# Shaping a minibinder against HPr

Our target is the phosphocarrier protein HPr from Gammaproteobacteria: MPEQNIEIINRLGLHARAAAKFSTTASQFSCKISVICHGKVVNGKSIMGLMMLAAARGTEIRIATEGADENEAMTALRELIENRFGEPE

Our starting point is this minibinder of 89 residues: NIDGDSPAVLVAKMREYAAKPGKKYSKIAARILRRLAELMAGKDADAVRNVVKGAEALANGEEDEKIEKASNKGLQKLLAKSSDSEIFQ

Predicted starting complex, target first:
């Protein structure tokens, strides 16, 4: 069960559109995906759950994946965040 | 005083309360998010209703896959009809 701490680096943080991209990417995988921030645990496939974390730029989130495609999911989500959810800043 | 706040003020408040530990602040952040969805109500009443249901379930600590999926669809519809920054900046 991989877990990684990843810093949010896009200017707007984990806002509604970023949460939607996270959820869409996470939903491509069958594994369980959990996101932990501010002492809260949310379903990584839930846009609403992700928005409730309200993770701003500079916030560290923890991603946990568990299942057959857990490593692929972790790689995809890490790359999405590091690419600023496809945002220019 | 959520009912009178502008979307920008509501987002700032959501981030403030979501950063605080405890279930109480998660519920407040969810209510603020619900109000943001309601301010968009003139676009798609079914989508807003599903978002509201998702926010209420999350604030109550309820896990329901059907509600989560419906709220994802609702949020995707609202995001598709709005500018990048308009809803939840």
């Amino acid at each position: 069960m991989p877990e990684q701490n990843i810093e949010i680096i896009n200017r707007l943080g984990l806002h509604a559109r970023a949460a939607a991209k996270f959820s869409t990417t996470a939903s491509q995988f069958s594994c369980k995906i959990s996101v932990i921030c501010h002492g809260k645990v949310v379903n990584g496939k839930s846009i609403m759950g992700l928005m409730m974390l309200a993770a701003a730029r500079g916030t560290e989130i923890r991603i946990a994946t568990e299942g057959a495609d857990e490593n692929e999911a972790m790689t995809a989500l890490r790359e999405l965040i590091e690419n600023r959810f496809g945002e220019p800043e | 005083n959520i009912d009178g706040d502008s979307p920008a003020v509501l987002v700032a408040k959501m981030r403030e309360y979501a950063a605080k530990p405890g279930k109480k602040y998660s519920k407040i952040a969810a209510r603020i998010l619900r109000r943001l969805a309601e301010l968009m109500a003139g676009k798609d009443a079914d989508a807003v209703r599903n978002v509201v249901k998702g926010a209420e379930a999350l604030a109550n600590g309820e896990e329901d896959e059907k509600i989560e999926k419906a709220s994802n669809k609702g949020l995707q519809k609202l995001l598709a009809k709005s500018s990048d920054s308009e809803i939840f900046q």

Let's look at the site. The target's I47, M48, M51 and M52 form a hydrophobic patch on a helix, with A16, R17, S23, T24, K40 and N43 around it. The binder meets this surface with four helices and a trailing loop.

None of these binders has been made or assayed, so every structure and outcome is computed rather than measured. Each design mutates the best sequence so far, which we call the reference, and is judged against it.

## The methionine patch

We begin with A29G, in binder helix 2, where the alanine rests against the target's M52. Computed binding hardly moves, and we keep the starting design. Glycine only grazes M52, while the binder's A18 picks up the target's L53. The alanine's methyl group seems to contribute little, or its loss is offset.

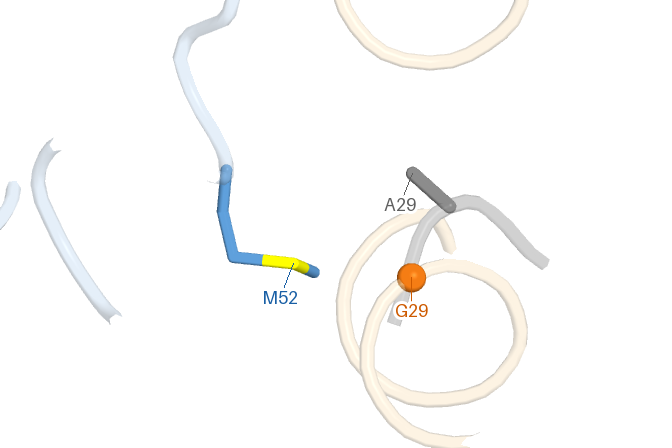
A29G beside the target's M52, with the old side chain in gray, the new in orange and target residues in blue. These views use one predicted model apiece and draw its polar contacts as dashes; a bond that most other predictions lack is treated as absent in the text.

Now take L33V with G54I. L33, in helix 2, lies against the target's M48 and M52, and G54, in helix 3, just brushes M48. This design is predicted to bind far worse. It has no reliable docked arrangement, so we cannot read new contacts. Valine may leave a gap, or isoleucine may crowd M48, but we cannot separate the two.

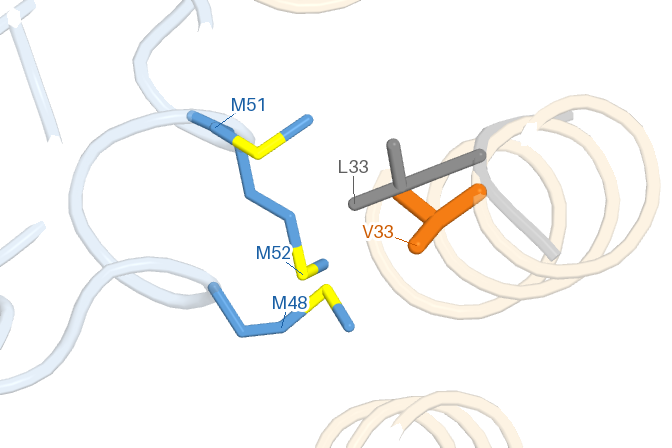
L33V among the target's M48, M51 and M52.

What about R15K with L75Q? R15, in helix 1, hydrogen-bonds to the backbone of the target's L12 and touches its A54. L75, in helix 4, meets the target's I47, M48 and M51. Computed binding goes down sharply, with no trustworthy placement of the binder. Burying a polar amide among hydrophobic side chains is a plausible cost, though losing the arginine could also matter.

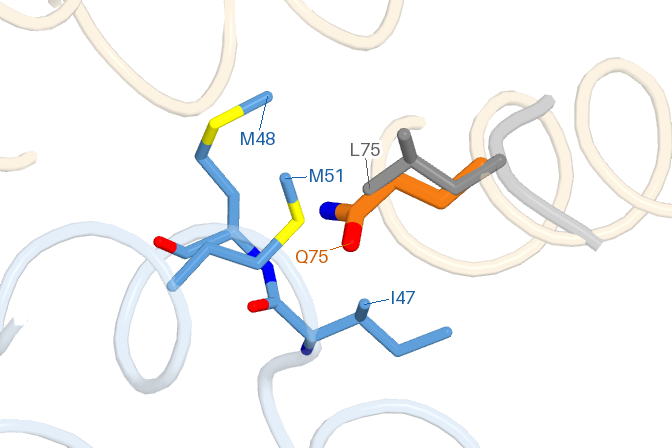
L75Q overlaid on the reference pose, with the target's I47, M48 and M51.

Next comes L58M, in helix 3, where leucine contacts the target's M48 and M52. Computed binding goes up, and this becomes our reference. The new methionine has the same partners, so the gain probably lies in fit: a flexible, unbranched side chain may settle more comfortably against them.

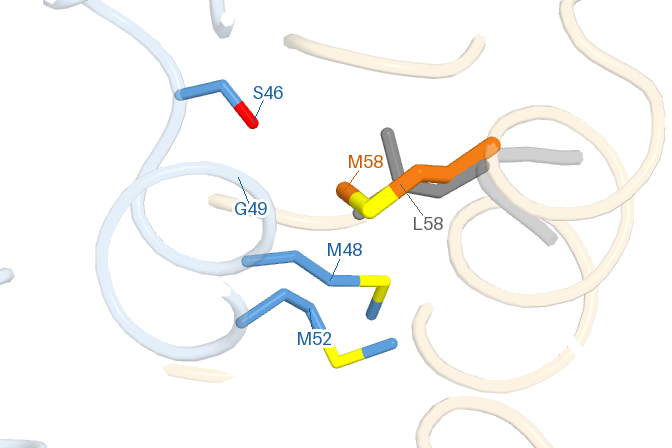
L58M with the target's S46, M48, G49 and M52.

One turn back along that helix, G54F replaces the glycine that skims the target's M48. The design is predicted to bind worse, so glycine stays. The ring does reach M48, and the binder's A19 and E68 add packing against the target's H38 and N43. Added contacts don't explain a loss, though a rigid ring may be awkward to accommodate here.

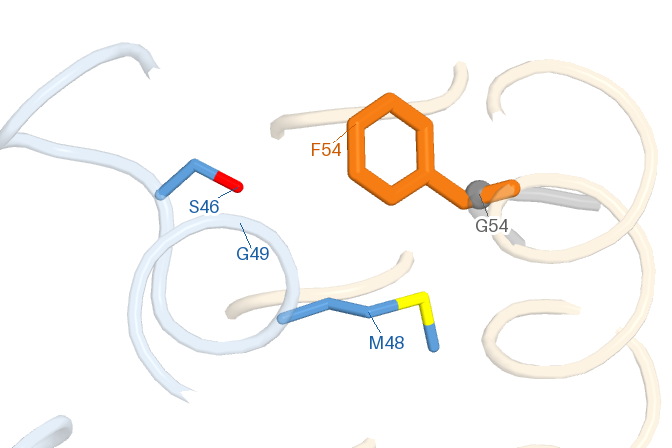
G54F near the target's S46, M48 and G49.

## Around the target's I47 and M48

Consider N72K, in helix 4. The asparagine hydrogen-bonds to the target's S23 and to the backbone of K45 and I47, while also leaning on I47. Computed binding falls steeply, and no convincing complex emerges. A short amide can both donate and accept hydrogen bonds. Lysine is longer and only donates, so it probably cannot reproduce this network.

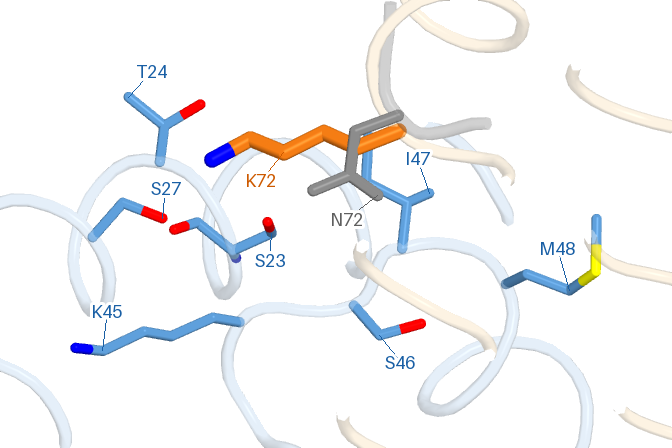
N72K overlaid on the reference pose, with the target's S23, T24, S27 and K45 through M48.

With A55Q we change a helix 3 alanine that sits directly against the target's M48. The prediction is for much worse binding, with the binder's placement left uncertain. Glutamine is likely too long, too polar or both for this close hydrophobic contact.

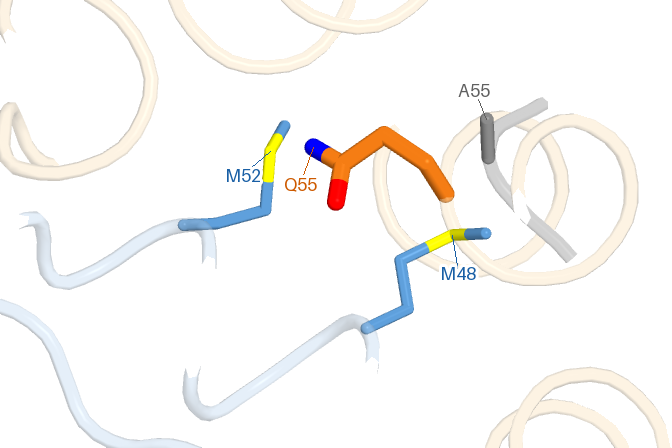
A55Q overlaid on the reference pose, beside the target's M48 and M52.

## The trailing loop and the central helices

Now we pair I28K with S82V. I28, in helix 2, has no consistent partner on the target, and S82, in the loop, hydrogen-bonds through its backbone to the target's R17. Computed binding goes up substantially, and both mutations join L58M in the reference.

Locally, little changes: K28 has no regular partner either, and V82 keeps the backbone bond. Elsewhere, the binder's A29, I32 and L33 all gain contact with the target's M51. Meanwhile, binder A18 leaves target M52, binder K20 loses its bond to target K40, and binder L79 stops packing against target R17. Better coverage of M51 may explain the gain, but neither mutation can claim it alone.

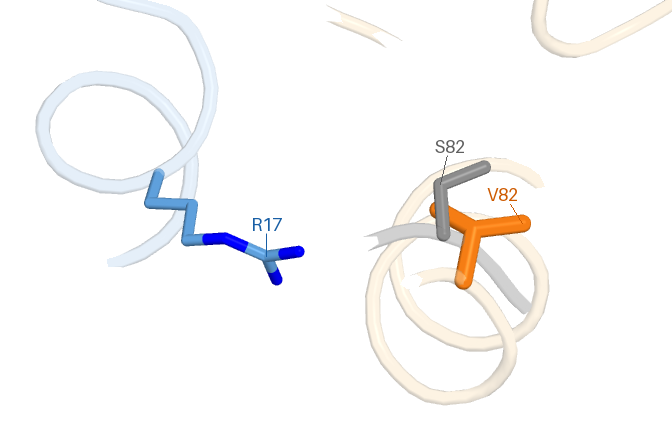
S82V beside the target's R17.

Back at the alanine facing the target's M48, we try A55F. This design is predicted to bind far worse. Phenylalanine touches both M48 and M52 of the target, so hydrophobic contact alone is evidently insufficient. Taken with glutamine, it suggests that position 55 has limited room.

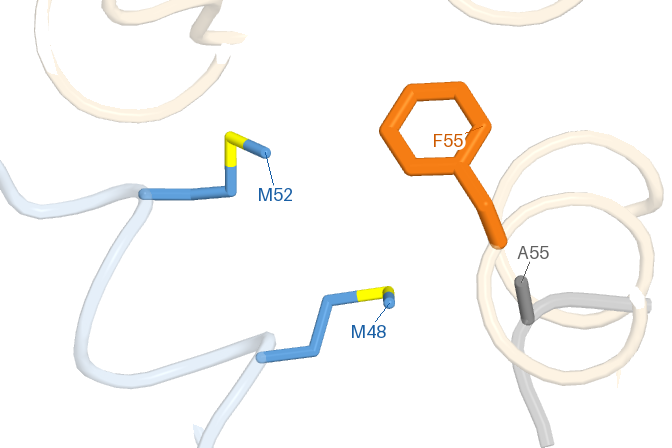
A55F with the target's M48 and M52.

A37V changes a helix 2 residue that makes no lasting contact with the target. Computed binding drops a long way. Valine makes none either, yet the binder shifts: its R15 engages the target's L12, A54 and A56, while its A29 and I32 let go of M51. Perhaps the branched side chain disturbs the binder's own helix packing, and that change travels to the interface.

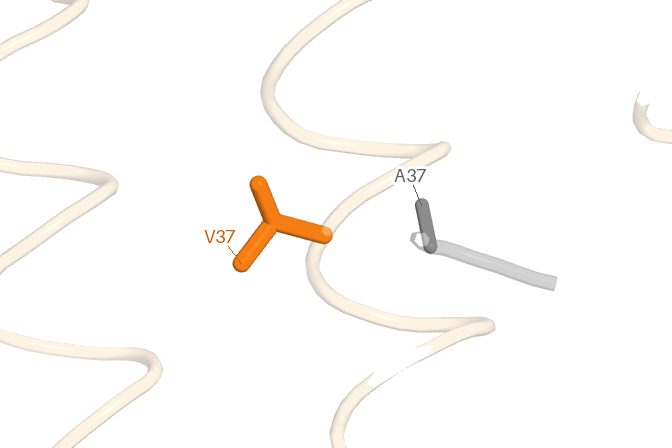
A37V with the old binder overlaid on the new pose and no target residue near enough to draw.

Next, L33M comes with F88R. In the current reference, L33 touches the target's M48 and M51, and the loop's F88 only skirts its H15 and R17. The pair is predicted to bind much worse. M33 keeps both partners, and R88 finds no stable one. The binder again shifts toward those R15 contacts, its A29 and I32 lose M51, and its Q76 loses a hydrogen bond to the target's T24. Those losses may be the cost, whichever mutation causes them.

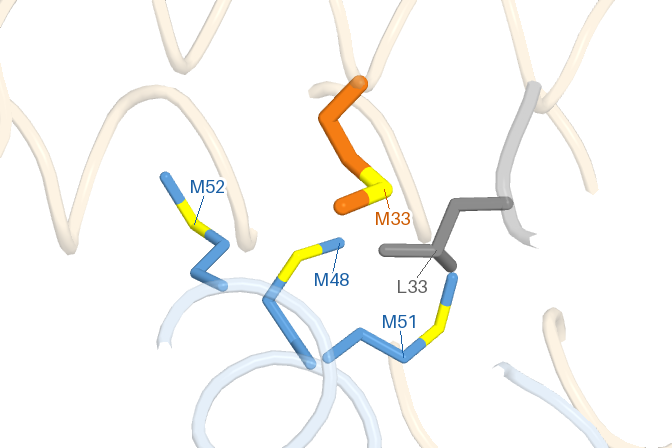
L33M with the target's M48, M51 and M52, the old binder overlaid on the new pose.

F88I changes that same lightly engaged phenylalanine by itself. Computed binding stays about level, and the reference stands. Isoleucine has no persistent target contact, while the binder's Y17 gains one with the target's M52. The aromatic ring at 88 therefore looks dispensable.

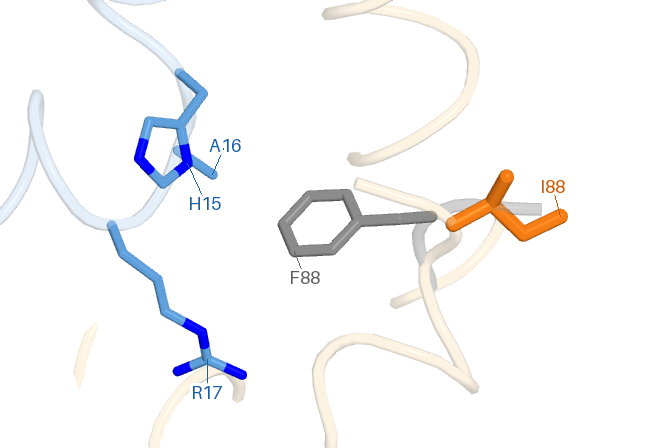
F88I near the target's H15, A16 and R17.

## Around the target's M52

Here are two aromatic mutations together, L33F and M58W. L33 lies against the target's M48 and M51, and M58 against M48. Computed binding goes down. In a shifted pose, F33 meets M52 instead, and W58 spans M48 and M52. The binder's K28, I32 and L36 gain the target's A54, M52 and M48 respectively, but its A29 loses M51. The larger rings may push the helices into a less favorable position.

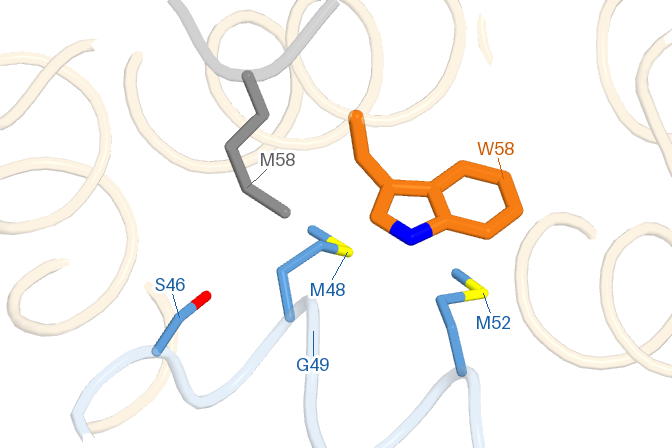
M58W with the target's S46, M48, G49 and M52.

Over in helix 1, P21L replaces a proline with no regular target contact. The design is predicted to bind better, and we carry L21 forward. Leucine reaches the target's M52, and the binder's M58 now also meets the target's G49. Extending the hydrophobic cover over M52 is a likely reason, although removing proline may also relax the local backbone.

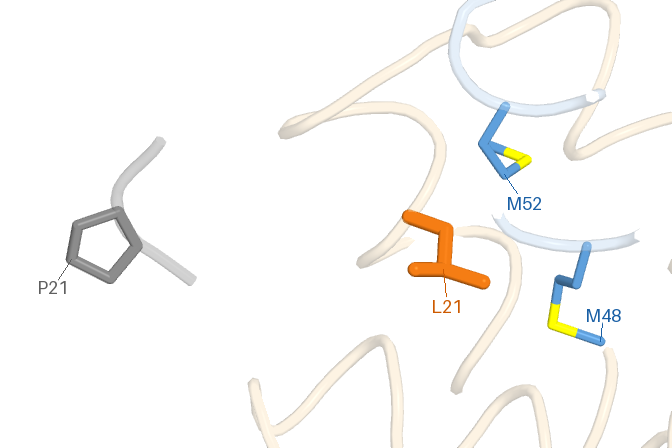
P21L with the target's M48 and M52, the old binder overlaid on the new pose.

## Helix 4 and its neighbors

Now combine G54N with E68I. G54 is scarcely in touch with the target's M48, and E68, in helix 4, hydrogen-bonds to its N43. Predicted binding is essentially unchanged, so neither is kept. N54 rests against M48, and I68 trades the hydrogen bond for packing against N43 and S46. The binder's Y25 and K28 gain the target's V42 and A54, but its A29 and L33 lose M51 and its Q76 loses the bond to T24. These gains and losses may simply cancel.

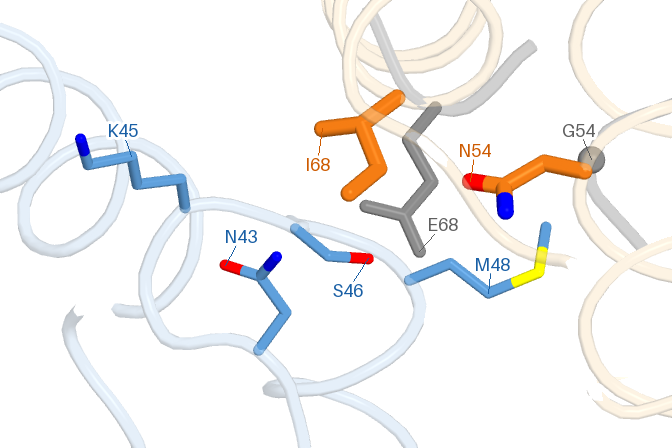
E68I and G54N with the target's N43, K45, S46 and M48.

N72F returns us to the asparagine bonded to the target's S23 and the backbone of K45 and I47. Computed binding declines. The ring lies against the target's A20, S23 and I47 but cannot make those bonds. The binder shifts, gaining the same Y25 and K28 contacts, while its A29 and L33 lose M51 and its E68 loses the bond to N43. As with lysine, the likely problem is the missing amide.

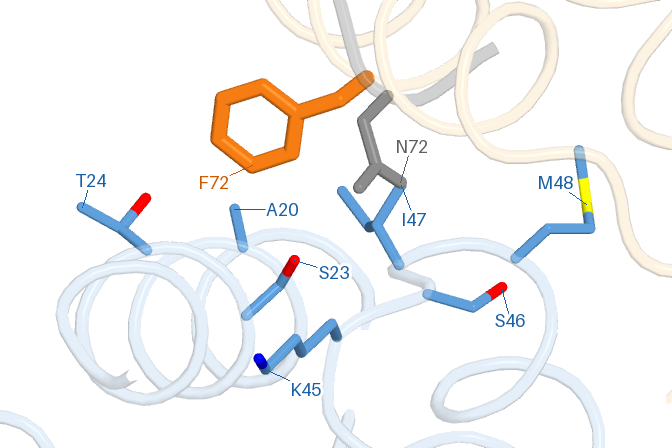
N72F with the target's A20, S23, T24 and K45 through M48.

What happens with A29V and L75Y? A29 contacts the target's M51 and M52, and L75 its I47 and M48. This design is predicted to bind far worse. V29 keeps both partners, but Y75 exchanges M48 for M51, and the binder's I32 and L33 lose M51. Tyrosine may be intruding on their space, though valine could share the blame.

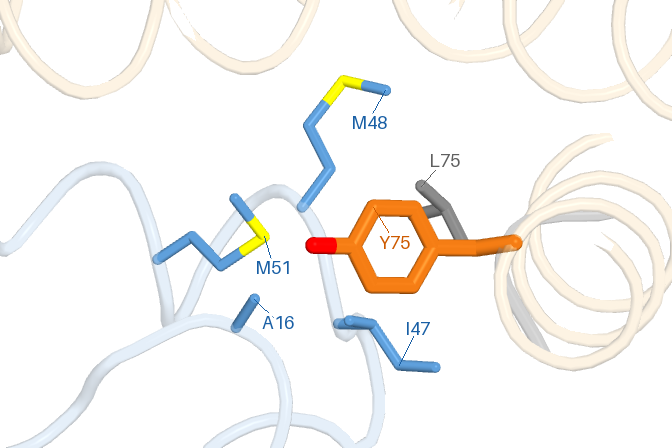
L75Y with the target's A16, I47, M48 and M51.

A29P with A55V changes two alanines, the first against the target's M51 and M52, the second against its M48. Computed binding holds roughly steady, and the reference stays. Both new residues keep those partners, and P29 adds the target's A54. The binder's L21 gains M48 as its L33 loses it, and its S26 hydrogen-bonds to the M52 backbone. Compact nonpolar replacements seem to be tolerated here, at least together.

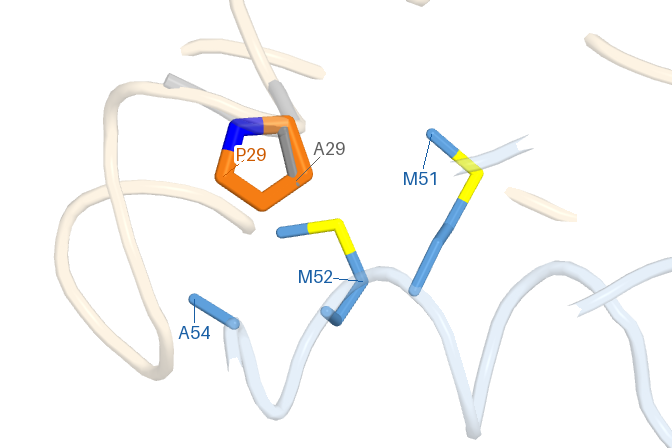
A29P with the target's M51, M52 and A54.

## The whole interface

The best design carries P21L, I28K, L58M and S82V, and is predicted to bind far better than the start, with a confidently modelled interface. Here is its sequence: NIDGDSPAVLVAKMREYAAKLGKKYSKKAARILRRLAELMAGKDADAVRNVVKGAEAMANGEEDEKIEKASNKGLQKLLAKVSDSEIFQ

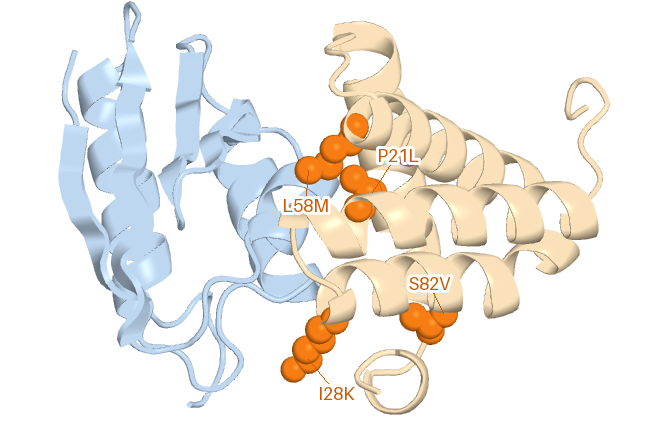
The final complex, with the target in pale blue, the binder in pale orange and side chains that differ from the start as orange spheres.

So what does HPr want from a binder? The predictions favor a closely fitted, largely aliphatic surface over its I47, M48, M51 and M52. On the binder, that means leucine at 21, flexible methionine at 58, and I32, L33 and L75, with compact residues at 29 and 55. Coverage of the target's M51 by helix 2 accompanies the largest predicted gain and erodes in several of the losses, although one design gives up part of it at no apparent net cost.

Around that core, the predictions favor asparagine at binder position 72, bonded to the target's S23 and nearby backbone. The binder's Q76 bonds to the target's T24, while the backbones of L79 and V82 and a salt bridge from D84 hold the target's R17. Binder positions 68 and 88 appear more forgiving, since designs with isoleucine at either hold level.

They disfavor long or aromatic side chains at 55, a ring at 54, paired aromatics at 33 and 58, and lysine or phenylalanine at 72. Glutamine and tyrosine at 75 are suspect, though each comes with another mutation. And keep an eye on positions away from the target: at binder position 37, even the step from alanine to valine sharply lowers computed binding.